Variants of a nanobody against the OCT domain of Obg

The starting design was a nanobody that rested its CDR2 and CDR3 loops against a largely helical face of the OCT domain of the GTPase Obg from Dehalococcoides mccartyi. Every structure and outcome described here came from computed models of the complex, not from measurement.

Target sequence: PAPKGKMGFRITRLEDGWQVEAPEIERIIEHSDIEDPEVRRQVMVLLKHRSVQQSLIKSGAVIGQKIITGRMEWYL

Starting nanobody: EVQLVESGGGLVQPGGSLTLSCAASGFTFSDRATAWYRQAPGKKRELVAGIFLDWEKFYADSVKGRFTISRDNAKNSVYLQMNSLRAEDTAVYYCAANNRGAQLLTNMKYWGQGTLVTVSS

In silico complex, binder last:
């Protein structure tokens, strides 16, 4: 699948959730303290900018499902 | 030498508006994550608004809808338009920028000296 916008991502359904592969954001996550709530808030804004949450919903994700992006676990 | 110089602070009544400006010398804003922080007496310095390296904007919940950050790359300047000001917005406001390549609005490396905003009757 082709990247979306200038920086793409891919969504894969897992048994109990979803995986989002987004190389630029994964690099940020790798080099950041993702336990810091402010860092997590900023990462969520970057994901929103790329319409990741909207794409998950269109693919069948529901509120409360676990999403994995790099080493960061987050919930829709 | 890198310098960030804020201006535009002052005394304003509740409900009023101010525009803060930050001019940079010694580096270019356009390739750096950039932010406005503020510190009220007795409180920790807090992120108010910023522009990520990908130009997406961030706003703290307390200012969303009232403050607007912008950048003029030709003037190497960053602005904070503050509308509907409240007493709790009283603080010293700081312009900040990160190292090139740093993606987030955390651990900012360059800081201005600050400009005081007082919102009072």
């Amino acid at each position: 699948p082709a990247p979306k916008g200038k920086m793409g991502f891919r969504i894969t359904r897992l048994e109990d959730g979803w995986q989002v592969e987004a190389p630029e954001i994964e690099r940020i996550i790798e080099h950041s303290d993702i336990e810091d709530p402010e860092v997590r808030r900023q990462v969520m804004v970057l994901l929103k900018h790329r319409s990741v949450q909207q794409s998950l919903i269109k693919s069948g994700a529901v509120i409360g499902q676990k999403i994995i992006t790099g080493r960061m676990e987050w919930y829709l | 030498e890198v310098q960030l110089v804020e201006s535009g602070g002052g005394l304003v009544q509740p409900g009023g508006s101010l525009t803060l400006s930050c001019a940079a010398s010694g580096f270019t804003f356009s390739d750096r994550a950039t932010a406005w922080y503020r510190q009220a007496p007795g409180k920790k310095r807090e992120l108010v608004a910023g522009i990520f390296l990908d130009w997406e904007k961030f706003y703290a919940d307390s200012v969303k809808g009232r403050f607007t950050i912008s950048r003029d790359n030709a003037k190497n300047s960053v602005y904070l338009q503050m509308n509907s000001l409240r007493a709790e917005d009283t603080a010293v406001y700081y312009c900040a920028a990160n190292n090139r390549g740093a993606q987030l609005l955390t651990n900012m490396k360059y800081w201005g000296q600050g400009t005081l905003v007082t919102v009072s009757s």

Numbering runs sequentially along each chain, with no antibody scheme. In CDR2, Phe52 lay against the target's Gln42, Val45 and Leu46, and Phe58 against its Arg41, Gln42 and Val45. Asp54 formed a salt bridge with target Arg50, while Glu56 hydrogen-bonded to target His49. In CDR3, Gln103 and Leu104 shared the target's Ile28, Leu104 also reached its Val39 and Gln42, and the Leu105 backbone hydrogen-bonded to that same glutamine. All swaps were made in the nanobody.

The first design, with methionine in place of Phe52 and leucine in place of Gln103, scored below the start. Its placement on the target was uncertain. A flexible methionine may cover target Val45 and Leu46 less well than a ring, though either swap could be responsible.

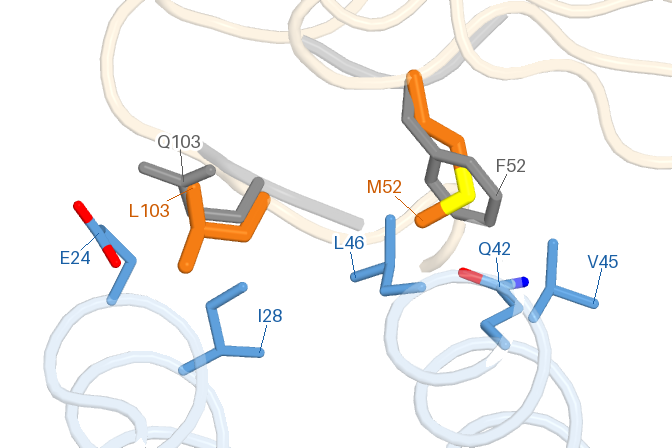
Methionine in place of Phe52 and leucine in place of Gln103, laid onto the earlier pose near target Ile28 and Val45, with old side chains gray, new ones orange and target residues blue. In every panel, a dashed line is a polar contact in that particular model; the text follows the consensus of the predictions, so the two can differ.

Asparagine in place of Phe52, valine in place of Asp54 and isoleucine in place of Lys57 made a far poorer predicted binder. No reliable pose emerged, but the swaps removed both a ring from the target's hydrophobic patch and the acid paired with its Arg50.

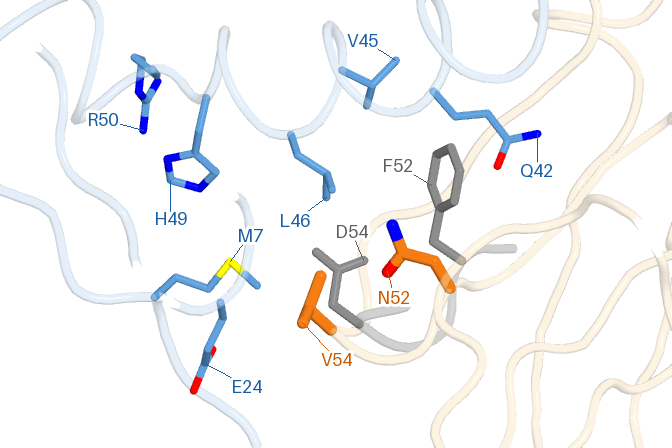
Valine in place of Asp54 and asparagine in place of Phe52, near target Val45, Leu46 and Arg50.

With isoleucine in place of Phe52 and tyrosine in place of Gln103, the design scored about level with the start and was not kept. Isoleucine met the same target residues as the ring, suggesting that aromaticity is dispensable here, while tyrosine only grazed target Ile28. The nanobody also shifted: Leu53 reached target Ile28 and Leu46, Trp55 reached target Met7, and Glu56 stopped resting against target His49. The new contacts may have offset the losses.

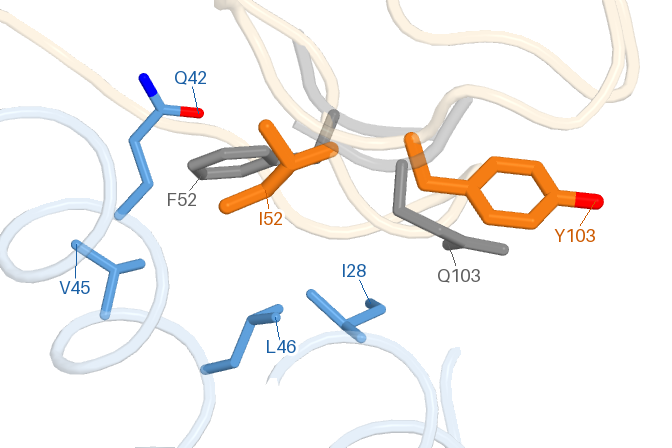
Isoleucine in place of Phe52 and tyrosine in place of Gln103, near target Ile28, Val45 and Leu46.

A design carrying glutamine in place of both Asp54 and Phe58 was predicted to bind more weakly than the start. It gave up the charge facing target Arg50 and the ring lying along target Arg41 and Val45. What the glutamines did instead could not be modelled reliably.

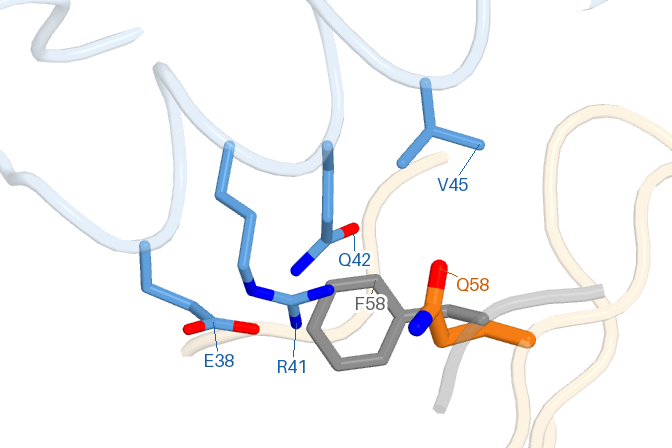
Glutamine in place of Phe58, near target Arg41, Gln42 and Val45.

Lysine in place of Tyr59 and asparagine in place of Leu104 scored far below the start, with no dependable pose. Tyr59 had only brushed target Arg41, so the likelier cost was putting a polar amide where leucine had met the target's nonpolar Ile28 and Val39.

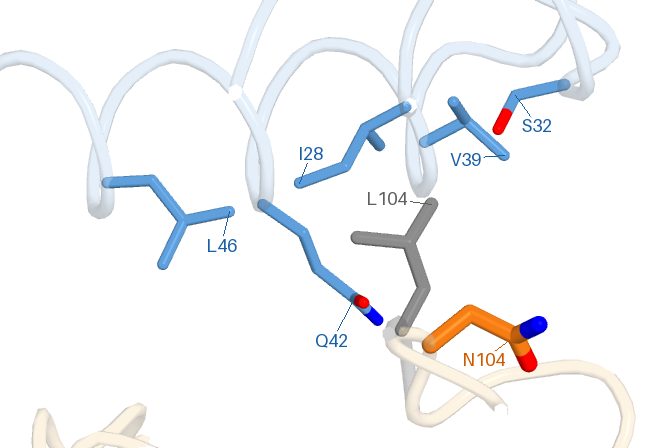
Asparagine in place of Leu104, laid onto the earlier pose near target Ile28 and Val39.

Tyrosine in place of Phe52, asparagine in place of Leu104 and aspartate in place of Thr106 gave a much poorer predicted binder than the start. Its position was unresolved. Judging from the old contacts, polar groups would have faced both hydrophobic patches, and a new acid would have approached target Glu38.

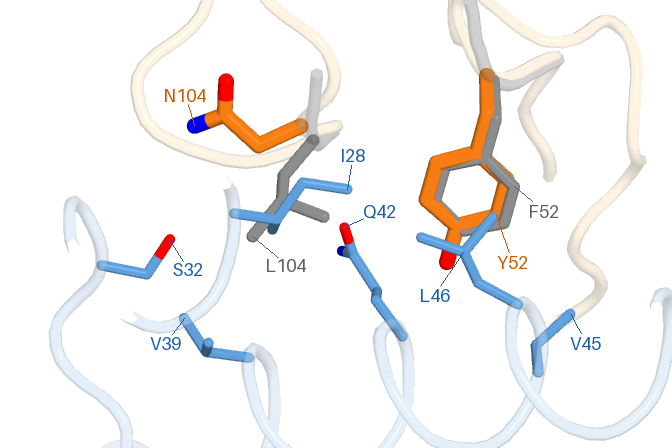
Asparagine in place of Leu104 and tyrosine in place of Phe52, laid onto the earlier pose near target Ile28, Val39 and Val45.

With tyrosine in place of Asp54 and glycine in place of Trp55, the nanobody was predicted to bind more tightly than the start. Tyr54 only skimmed the target, and neither residue at 55 held a steady contact. Glu56, however, took over the salt bridge to target Arg50 and settled against target Leu46, while the Lys57 backbone gained a hydrogen bond to target His49. Glycine's flexibility may have let the loop rearrange. This became the best design so far.

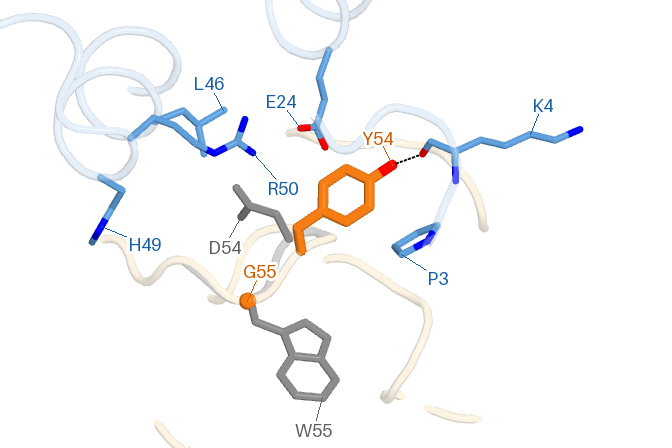
Tyrosine in place of Asp54 and glycine in place of Trp55, near target Glu24, His49 and Arg50.

Arginine in place of Tyr54, asparagine in place of Leu104 and isoleucine in place of Leu105 scored far below that design. The pose was too uncertain to interpret, but the leucine against target Ile28 was gone again, and the new arginine may have been repelled by target Lys4 and Arg50.

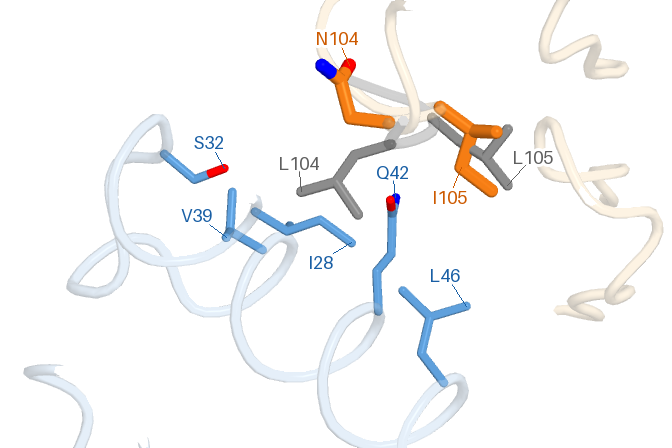
Asparagine in place of Leu104 and isoleucine in place of Leu105, laid onto the earlier pose near target Ile28 and Gln42.

Proline in place of Tyr54 and isoleucine in place of Thr106 made a better predicted binder than the best design so far. Position 54 stayed peripheral. Where threonine had barely reached the target's Glu38, Val39 and Gln42, isoleucine pressed against them, although Leu105 lost its packing against that glutamine. The larger nonpolar side chain plausibly filled a gap, but proline may also have helped. Both swaps were carried forward alongside Gly55.

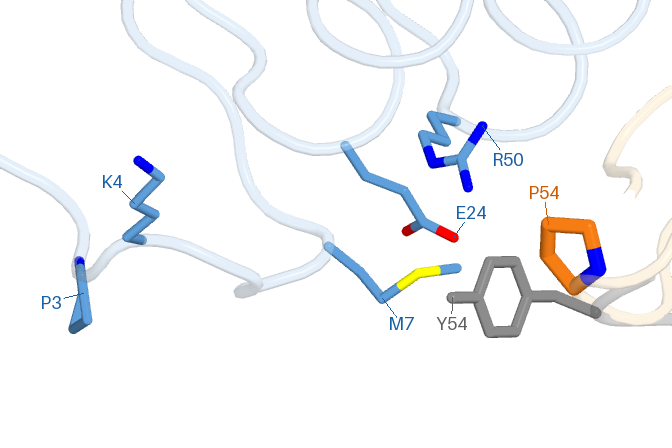
Proline in place of Tyr54, near target Glu24 and Arg50.

A design with threonine in place of Lys57 and tryptophan in place of Phe58 scored far below this new best. The backbone hydrogen bond from 57 to target His49 survived, and tryptophan still met target Val45 but lost target Arg41. These modest changes do not explain so large a drop.

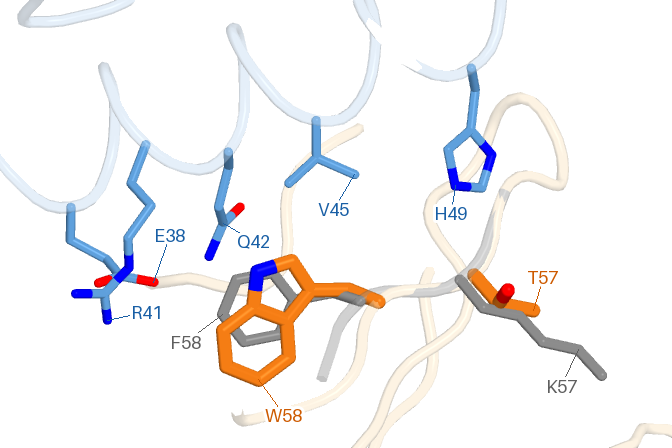
Tryptophan in place of Phe58 and threonine in place of Lys57, near target Arg41, Val45 and His49.

Leucine in place of Phe52, aspartate in place of Phe58 and tyrosine in place of Leu105 yielded a poorer predicted binder than the best design so far. Leu52 kept the ring's partners, Asp58 formed a salt bridge with target Arg41, and Tyr105 kept the backbone bond to target Gln42 while leaning on it. Perhaps a surface salt bridge could not repay the loss of both phenylalanines.

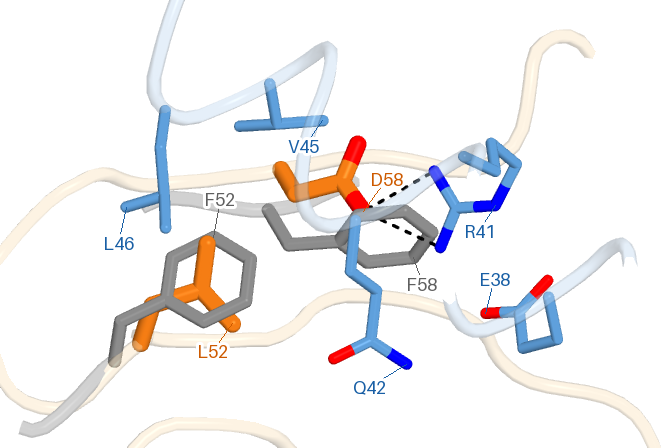
Leucine in place of Phe52 and aspartate in place of Phe58, near target Arg41, Val45 and Leu46.

Glycine in place of Pro54, alanine in place of Glu56 and threonine in place of Ile106 left predicted binding about unchanged, and were not kept. Gly54 had no steady partner, Ala56 held target His49 but lost its Leu46 and Arg50, and Thr106 made only glancing contact. Leu105 replaced Leu104 against target Gln42. The contacts do not show why the losses cost so little.

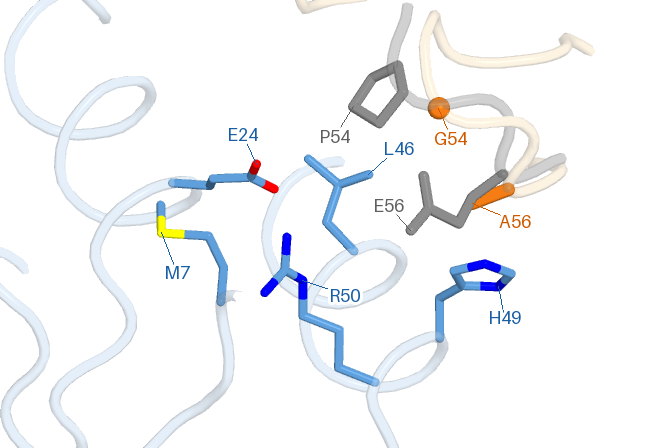
Alanine in place of Glu56 and glycine in place of Pro54, near target Leu46, His49 and Arg50.

With aspartate in place of Phe52, serine in place of Lys57 and leucine in place of Phe58, the nanobody was predicted to bind far more weakly than the best design so far. It could not be placed reliably. Burying a charge against target Val45 and Leu46 would probably be costly, though the other swaps may share the blame.

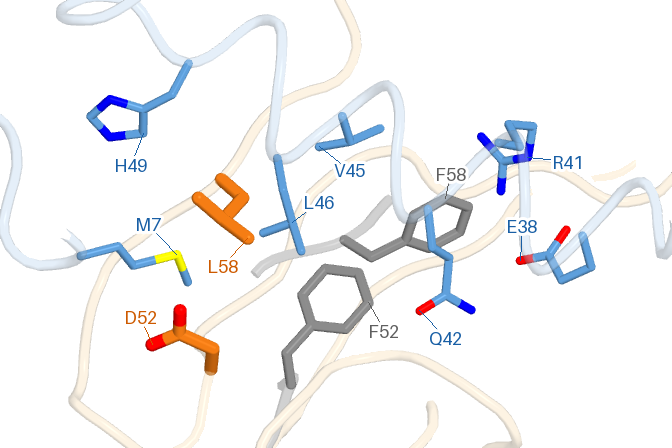
Aspartate in place of Phe52 and leucine in place of Phe58, near target Arg41, Val45 and Leu46.

Aspartate in place of Pro54 and leucine in place of Lys57 scored far below the best design so far, without a trustworthy pose. Proline had sat at the edge of target Arg50, which was already paired with the nanobody's Glu56, so a second acid may have disturbed that arrangement.

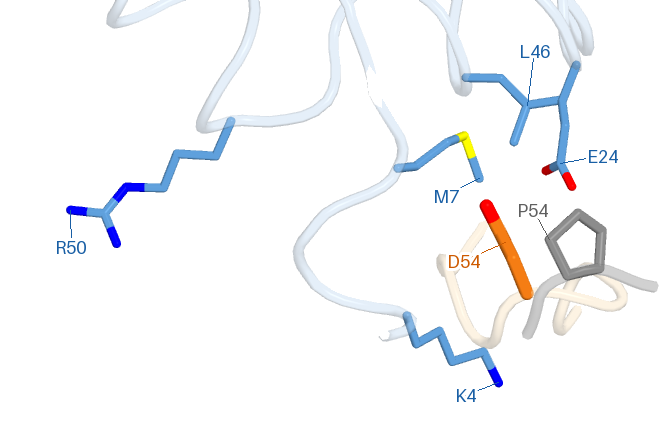
Aspartate in place of Pro54, near target Met7, Glu24 and Arg50.

Isoleucine in place of both Pro54 and Leu105, with tyrosine in place of Leu104, made a much poorer predicted binder than the best design so far. The new contacts were uncertain. Tyrosine may be too bulky beside target Ile28, or isoleucine's branching may have strained the backbone bond from 105 to target Gln42.

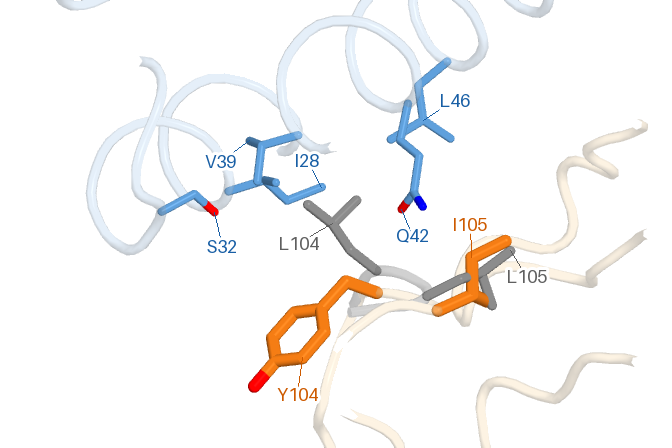
Tyrosine in place of Leu104 and isoleucine in place of Leu105, laid onto the earlier pose near target Ile28 and Gln42.

Threonine in place of Leu105 and valine in place of Ile106 scored far below the best design so far, leaving the pose in doubt. Threonine also branches next to the backbone that bonded to target Gln42, and valine offers less surface to target Val39. Either could have mattered.

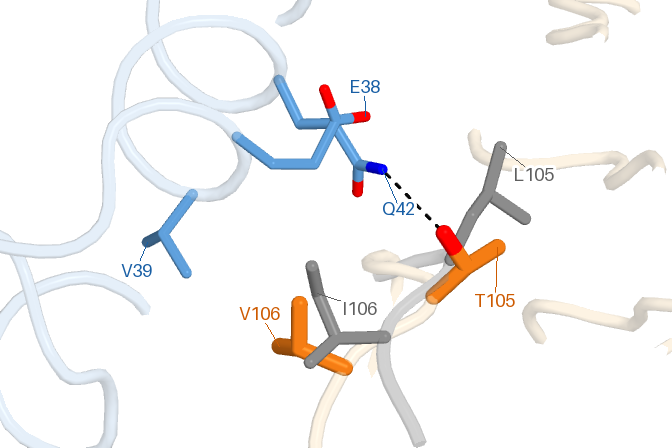
Valine in place of Ile106 and threonine in place of Leu105, near target Glu38, Val39 and Gln42.

With aspartate in place of Pro54, alanine in place of Glu56 and leucine in place of Lys57, the nanobody was predicted to bind more tightly than the best design so far, and the swaps were kept. Asp54 bridged to target Arg50, lay against target Met7 and His49, and made a backbone hydrogen bond to that histidine, which Ala56 also touched. Leu57 merely brushed target Val45. Phe58 lost that valine, and Leu105 took over from Leu104 against target Gln42. Only Ala56 separated this design from the much poorer one carrying Asp54 and Leu57, suggesting that removing Glu56 freed Arg50 for the aspartate. The start had docked with both acids, however, so any conflict probably depends on the surrounding loop.

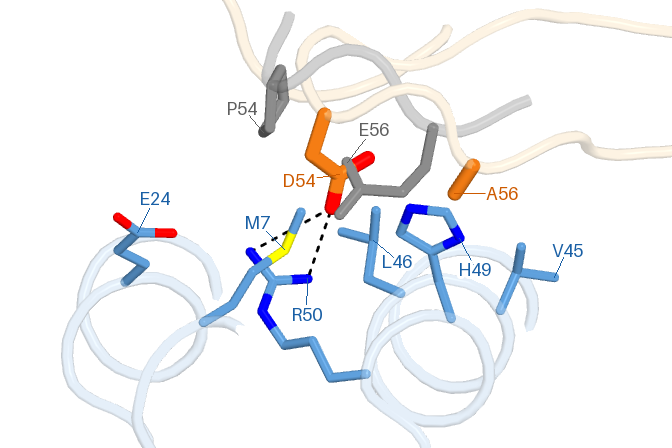
Aspartate in place of Pro54 and alanine in place of Glu56, near target Met7, His49 and Arg50.

That design was the best overall and scored far above the start, from which it differed by Gly55, Ala56, Leu57 and Ile106.

Final nanobody: EVQLVESGGGLVQPGGSLTLSCAASGFTFSDRATAWYRQAPGKKRELVAGIFLDGALFYADSVKGRFTISRDNAKNSVYLQMNSLRAEDTAVYYCAANNRGAQLLINMKYWGQGTLVTVSS

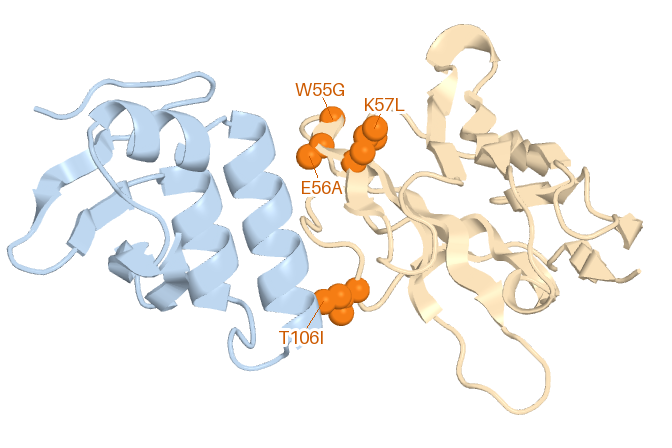
The final complex, with the target pale blue, the nanobody pale orange and side chains that differ from the start as orange spheres.

The predictions favor nonpolar cover for this target's helices: Phe52 over its Val45 and Leu46, Phe58 along its Arg41 and Gln42, Leu104 against its Ile28, and Ile106 against its Val39, with the Leu105 backbone bonded to its Gln42. Isoleucine at 52 was tolerated in a shifted pose. They also favor a single acid facing target Arg50, best as Asp54 beside small residues at 55 and 56. Because swaps came in groups, the warnings are inferences: avoid polar side chains at 52 and 104, replacements for Phe58, branching next to the backbone at 105, and acids at both 54 and 56.